# A minibinder against a Bacteroidota NifU domain protein

The target was the NIF system FeS cluster assembly NifU C-terminal domain-containing protein from Bacteroidota.

Target sequence: MSTSEKKELLQRIDLALNDVRPHLKVDGGNVEVVDVTEDNIVKIKWLGACENCNMSVMTMRAGIEQALRSKIPQIQSVEAVNGIELS

Starting binder sequence: SSLFESFARDVGDKELMREVRRAMKKIAEKTGGRPIDPNSDEELEALLEIIENDEELRRVARKIAPFFKSRSMFLFMAALLFQEYLEEERARQ

Computed backbone of the complex, before any changes:
Amino acid sequence: MSTSEKKELLQRIDLALNDVRPHLKVDGGNVEVVDVTEDNIVKIKWLGACENCNMSVMTMRAGIEQALRSKIPQIQSVEAVNGIELS
Amino acid sequence: SSLFESFARDVGDKELMREVRRAMKKIAEKTGGRPIDPNSDEELEALLEIIENDEELRRVARKIAPFFKSRSMFLFMAALLFQEYLEEERARQ
């Protein structure tokens, strides 16, 4: 994937995340895309107080993945670079 | 793992998840099997009306509502779960 193709895909992903952001913002959080790999794995970063008292970060990641894939079918999966680690 | 699988682990109640799947089937009957666009405020409000106008759907929604901080997130995730439900049903066929 060329540098230009990667930049365009990142822009599409960022625009698609705007469908998720209003719901996250009600809960005090946000999300940004930080990278997409050559295998179409999207790397996201949780922002703010993205707290779900009773729902796991893994379920939130899965929801974002479903939302992105519905708009951009070539996306393989979504991974968070933060907030996914459980002690 | 799928959104349904991850949500089922969070819920930790197999009977409730069977109720959720029956609820999804009922929603599919009411929508003619068309997906609900999680990006459309109008379609999410229509989903809410479907739920509120059916006593069984209201009862299931009350049981799963505590897993969400807001109605906004509840409806968004419900639409995504429904989208996945429809995909699974189509794959069985």

All structures and binding effects described here were computed, not measured.

## Helix 1 and the loop before helix 5

Introducing E5→D into the binder was predicted to leave binding about the same. Neither acidic side chain made steady contact with the target from this helix 1 position, so the shortening probably mattered little. The starting sequence remained the working design.

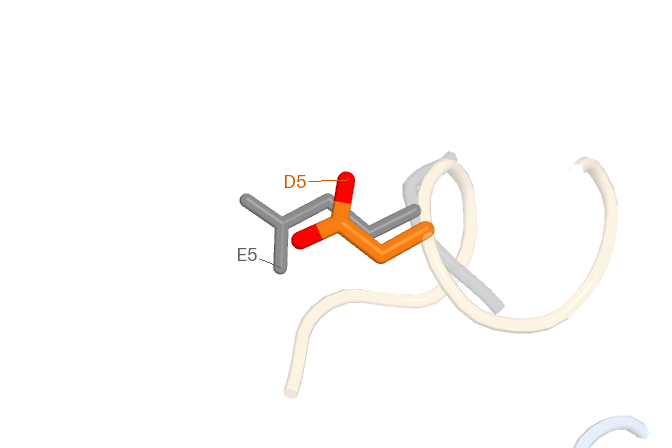
E5→D, with the old side chain gray and the new one orange; target residues, blue in close-ups, are too distant to appear here. Only one of the repeated predictions is pictured each time, with dashes for its possible hydrogen bonds; some don't hold up in repeat predictions, and the text doesn't count them.

K69→P, compared with the working design, gave weaker predicted binding. From the loop before helix 5, the lysine had hydrogen-bonded to the backbone of target D27 and rested against target D27 and E51. Proline only grazed D27, and binder S6 also lost its hydrogen bonds to target T59. A long, positive side chain probably suited this acidic patch better than a rigid, uncharged ring, and K69 was kept.

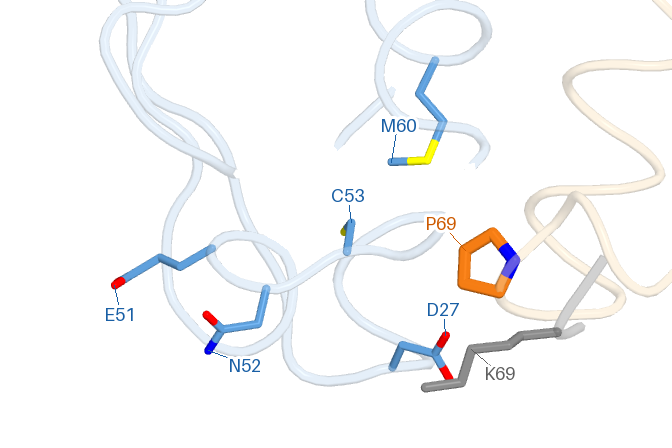
K69→P beside target D27, E51, N52, C53 and M60.

The next mutant combined F7→L, P66→K, K69→P and S72→H, and its predicted affinity worsened greatly. Binder F7 had leaned on target T59, while P66, K69 and S72 had hydrogen-bonded to target N54, D27 and H23, respectively. The mutant could not be placed reliably on the target, leaving its contacts unknown. K69→P alone had cost less, which suggested that the other substitutions added to the loss. The set was dropped.

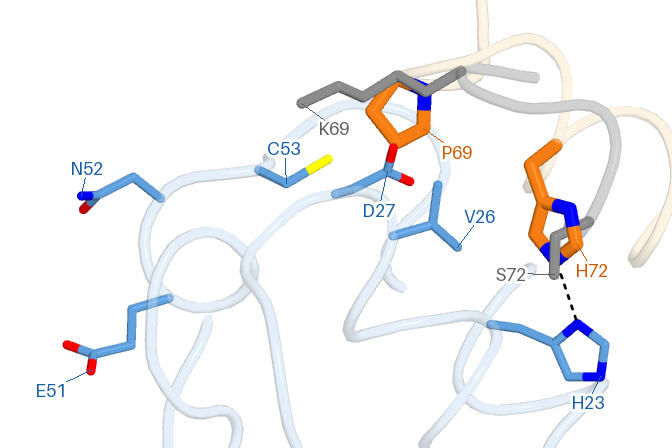
S72→H and K69→P near target H23, V26, D27 and E51.

With D10→E, S72→E and Q83→F applied, modelled binding was sharply reduced, and the mutant was discarded without a dependable bound structure. Binder D10 had hydrogen-bonded to target S56 and T59, S72 to target H23, and Q83 to target Q66. The longer glutamates may have overshot their partners, and a phenylalanine side chain could not replace the amide's hydrogen bond, but these effects were not separated.

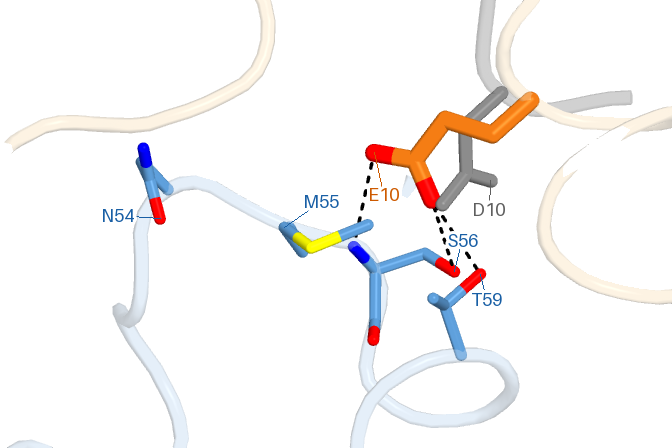
D10→E beside target N54, M55, S56 and T59.

Together, P66→K, K69→P and F82→L were predicted to make the design bind worse and were not kept. Position 66 in helix 4 lost its backbone hydrogen bond to target N54. P69 lay against target D27 and M55 but lacked the lysine's hydrogen bond, while position 82 had no lasting contact in either form. The result resembled that of K69→P alone, so it said little about the other two substitutions.

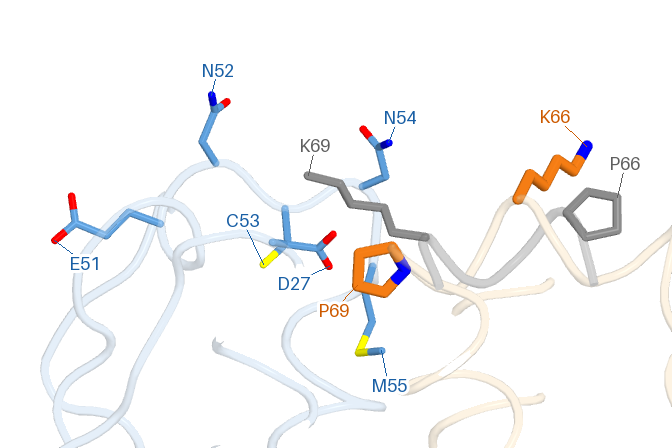
K69→P and P66→K with target D27 and the stretch from E51 to M55.

## The target-facing side of helix 5

Introducing S1→A, F67→M and S72→N lowered predicted binding, even though the backbones of A1 and M67 gained hydrogen bonds to target R61 and N54. Early in helix 5, N72 still bonded to target H23 through its side chain but no longer through its backbone. Binder S70 also lost its hydrogen bond to target D27, and M77 its contact with target G63. The larger asparagine may have unsettled this region, though it was not tested alone. The working design was unchanged.

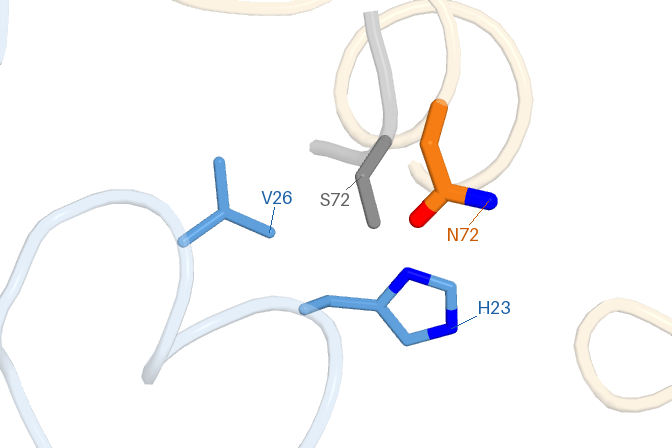
S72→N beside target H23 and V26.

Against the working design, the mutant carrying S6→H, M73→L and F76→Q was computed to bind far more weakly. Binder S6 had hydrogen-bonded to target T59, M73 had nestled against target H23, L24 and M60, and F76 had covered target V20 and H23. No reliable complex emerged, and the mutant was dropped. Crowding at position 6, branching at 73 or the loss of the aromatic ring at 76 could each have contributed.

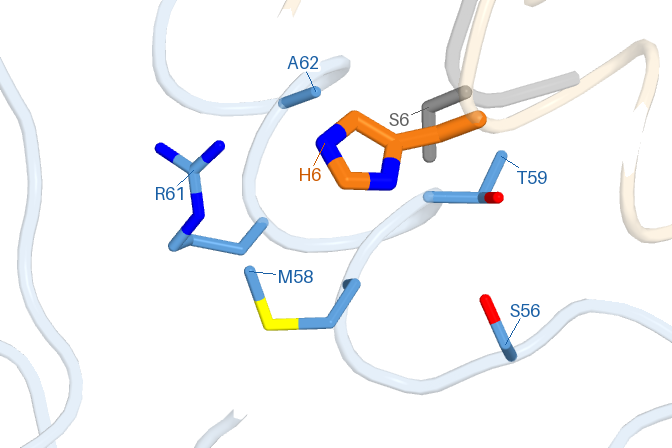
S6→H near target S56, M58, T59, R61 and A62.

M73→L, L80→Y and E87→V came next, and expected affinity fell steeply. Along helix 5, L80 had fitted against target G63, Q66 and A67, and E87 had hydrogen-bonded to Q66. The new contacts could not be assigned. Tyrosine may have been too large for the close approach at G63, although M73→L, shared with the previous mutant, was also a suspect. None was retained.

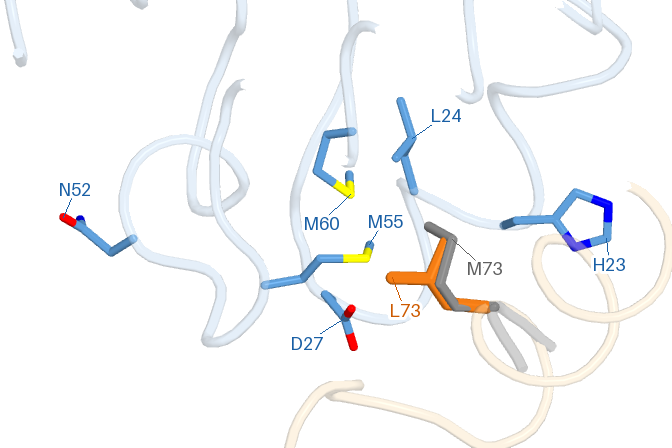
M73→L among target H23, L24, D27, M55 and M60.

E88→M was predicted to make the design bind no differently. Unlike its neighbour E87, this helix 5 position did not steadily engage the target, as either glutamate or methionine. The added hydrophobic surface apparently found no partner, and E88 stayed.

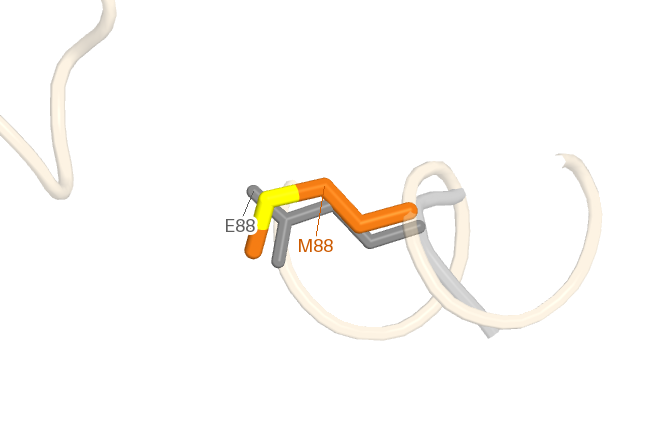
E88→M, with no target residue near enough to draw.

## Helices 1, 3 and 4 and the rim of the interface

With S6→A, F7→L and D41→P applied, predicted binding was enhanced. A6 gave up the serine's side-chain hydrogen bonds to target T59, kept the backbone one, and settled against target M58. L7 touched T59 as phenylalanine had and added a backbone hydrogen bond to it. Binder D10 gained packing and a hydrogen bond at target M58, although some packing against target G63, Q66 and A67 was lost.

Position 41 in helix 3 had no steady target contact before or after. The smaller side chains may have let helix 1 sit better against target M58 and T59, but no single substitution could be credited. This mutant became the working design.

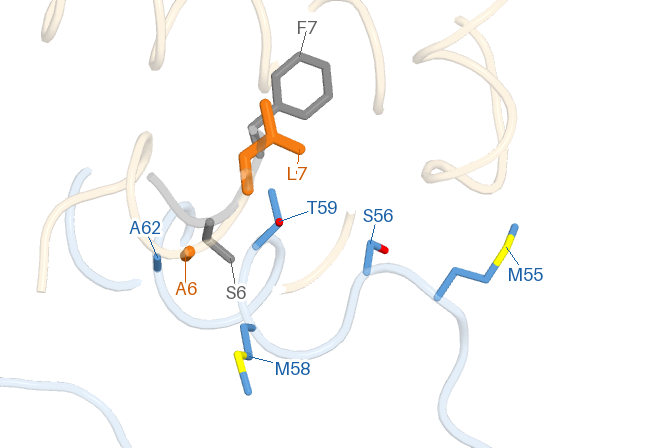
S6→A and F7→L near target M55, S56, M58, T59 and A62.

Introducing L44→R raised predicted binding. Leucine in helix 3 had only brushed target H23, whereas arginine lay against it, joining binder S72, M73 and F76 around that histidine. Arginine's longer reach and flat guanidinium group plausibly suited the ring. Although binder D10 lost its contact with target M55, R44 was carried forward.

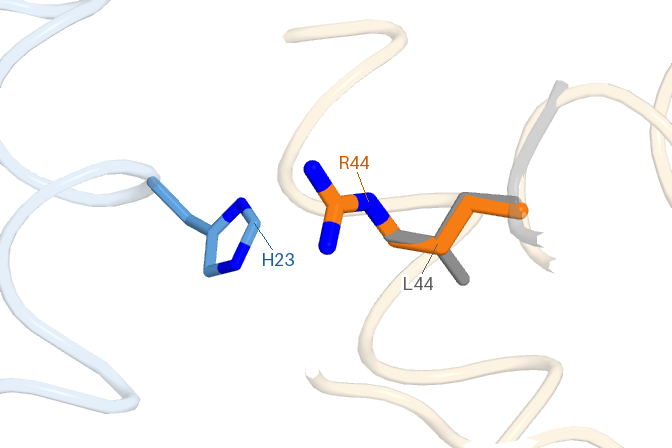
L44→R beside target H23.

Compared with that working design, K25→R, K63→E and P66→K gave stronger modelled binding, and all three were adopted. Positions 25 and 63 made no lasting target contact, and position 66 only skimmed target M55 before and after, so their own contacts did not explain the gain. Elsewhere, binder S70 formed a hydrogen bond to target D27, as in the starting complex, and S72 replaced it against target V26. Binder A6 lost its backbone bond to target T59, and F67 its contact with M55.

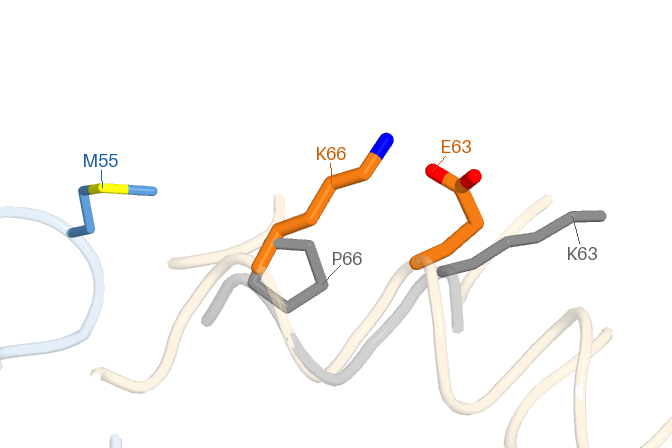
P66→K and K63→E, shown with target M55.

L48→R, E49→R, R71→E and Y85→F were then tried together, and predicted affinity improved. None of these positions in helices 3 and 5 steadily touched the target in either form. The only contact gained was the restored backbone hydrogen bond from binder A6 to target T59. An indirect effect through surface charge or helix packing was possible, but the cause remained unclear. All four joined the working design.

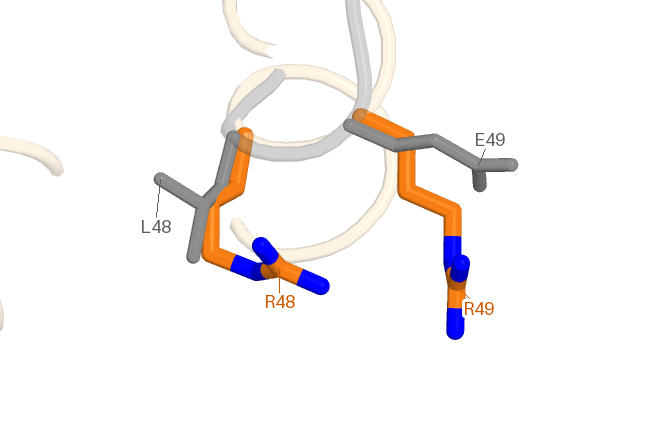
L48→R and E49→R, with no target residue within drawing distance.

## The central contacts of helices 1 and 5

With D10→L, S72→A and F76→N applied, expected binding was greatly reduced. By then, binder D10 hydrogen-bonded to the backbone of target V57, M58 and T59 and to the T59 side chain, which a leucine side chain could not do. The other substitutions removed a hydroxyl beside target H23 and an aromatic ring over target V20 and H23. Any of these losses could have mattered. The mutant yielded no trustworthy complex and was set aside.

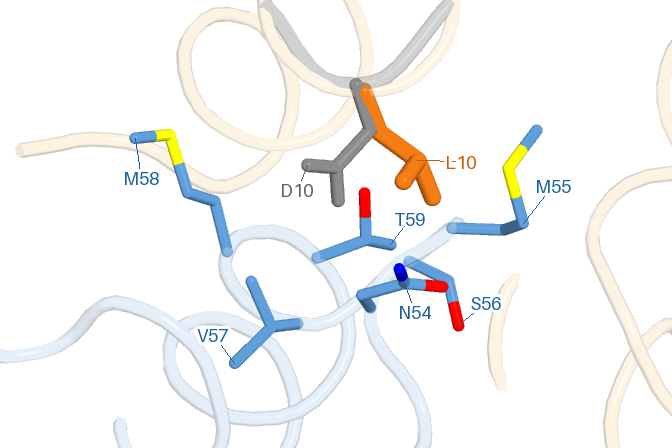
D10→L laid onto the earlier design's pose, beside target N54 through T59.

L3→N, S70→T and M77→I were predicted to make the design bind far worse and were rejected. Binder L3 had rested on target T59 and A62, S70 had hydrogen-bonded to target D27, and M77 had lain against target M60 and G63. The mutant's placement was uncertain. Asparagine put a polar group at a packing position, while threonine and isoleucine added branching near the backbone that may have fitted poorly.

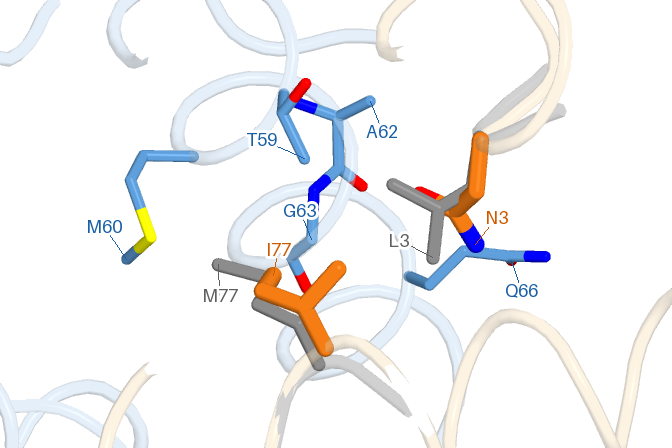
L3→N and M77→I near target T59, M60, A62, G63 and Q66.

Introducing D10→S, N39→R and L80→N lowered computed binding severely, leaving no dependable picture of the contacts. Serine was probably too short to reproduce the bonds from D10 to target V57 through T59. Arginine replaced a binder loop residue that had hydrogen-bonded to target D19, and asparagine replaced the leucine against target G63 and Q66. Any attraction between R39 and D19 apparently failed to compensate, and the working design stood.

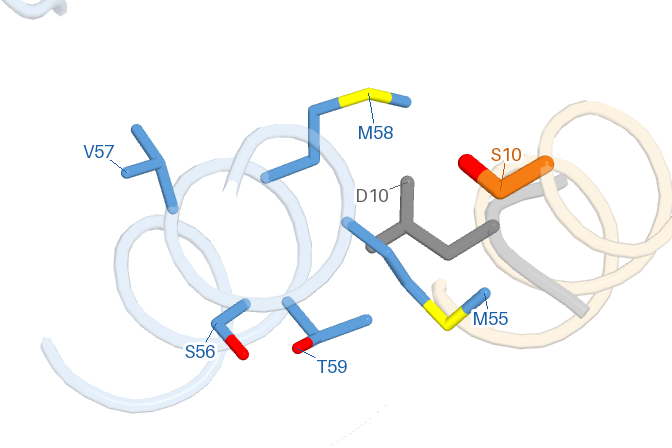
D10→S beside target M55 through T59.

Relative to the working design, S72→L, M73→Y and Q83→T gave much weaker predicted binding. Binder S72 and M73 had fitted around target H23, with neighbouring contacts to target V26, L24 and M60, and larger side chains may have crowded that site. Threonine may also have fallen short of target Q66, the partner of Q83. No reliable structure was available to check either idea, and the mutant was dropped.

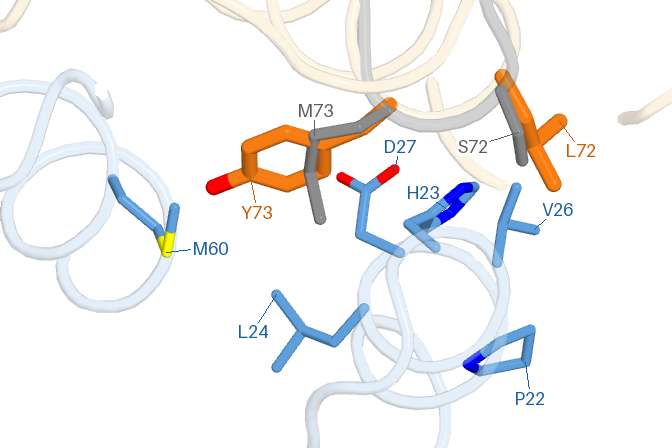
M73→Y and S72→L near target H23, L24, V26, D27 and M60.

For L7→N, D10→I and F67→Q, predicted affinity worsened greatly, and the bound arrangement was unresolved. The backbone of binder L7 had hydrogen-bonded to target T59, while F67 had leaned on target M55 and bonded through its backbone to target S56. Isoleucine could not supply the aspartate's side-chain hydrogen bonds, a plausible cause, though the two hydrophobic-to-polar changes may have contributed. None was adopted.

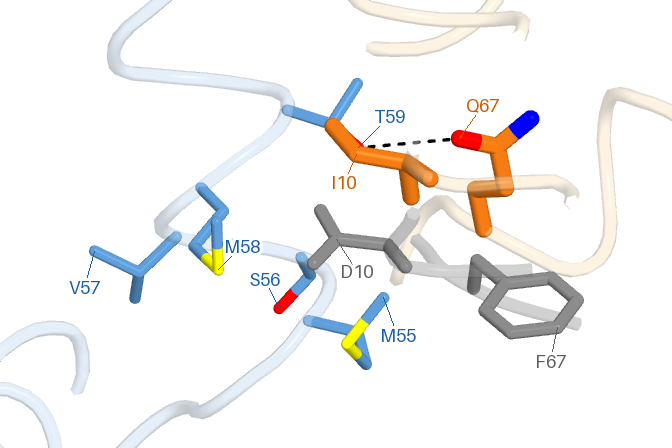
D10→I and F67→Q beside target M55 through T59.

## The interface as a whole

The best design carried S6→A, F7→L, K25→R, D41→P, L44→R, L48→R, E49→R, K63→E, P66→K, R71→E and Y85→F. It was predicted to bind far better than the starting binder, with a confidently modelled interface.

Final binder sequence: SSLFEALARDVGDKELMREVRRAMRKIAEKTGGRPIDPNSPEEREALRRIIENDEELRRVAREIAKFFKSESMFLFMAALLFQEFLEEERARQ

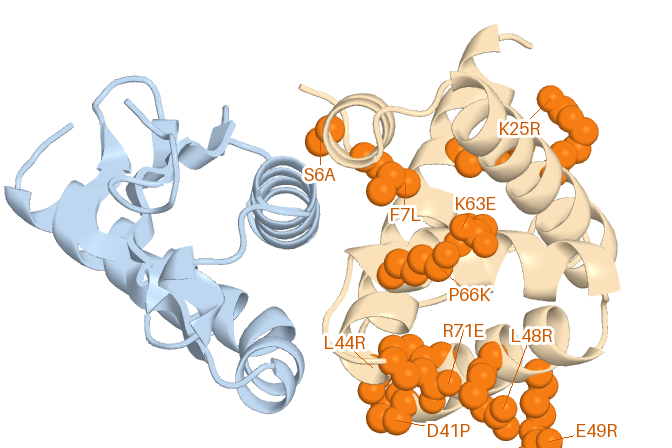
The final complex, with the target pale blue, the binder pale orange and side chains that differ from the start shown as orange spheres.

On binder helix 1, the predictions favored aspartate at position 10, whose short carboxylate side chain suited the backbone at the start of the target helix at V57 through T59. Every mutant that replaced it fared far worse, even with glutamate, although each carried other substitutions. Beside it, the favored design had nonpolar L3, A6 and L7 facing target M58, T59 and A62.

Around target H23, the predictions favored a small hydrogen-bonding serine at binder position 72, flexible methionine at 73, aromatic phenylalanine at 76 and long arginine at 44, the only improvement traced to a single substitution. Hydrophobic M77 and L80 covered target M60, G63 and Q66, while F67 and F68 met target M55, T59 and M60. Polar residues lined the edges, with binder N39 at target D19, K69 and S70 at target D27, and Q83 at target Q66.

The most direct prediction of what to avoid was proline at binder position 69. Combined substitutions also argued against larger side chains at 72, replacing the methionines at 73 and 77, and polar residues at 3, 67, 76 or 80. Overall, the predictions favored preserving these central contacts while varying the positions around them.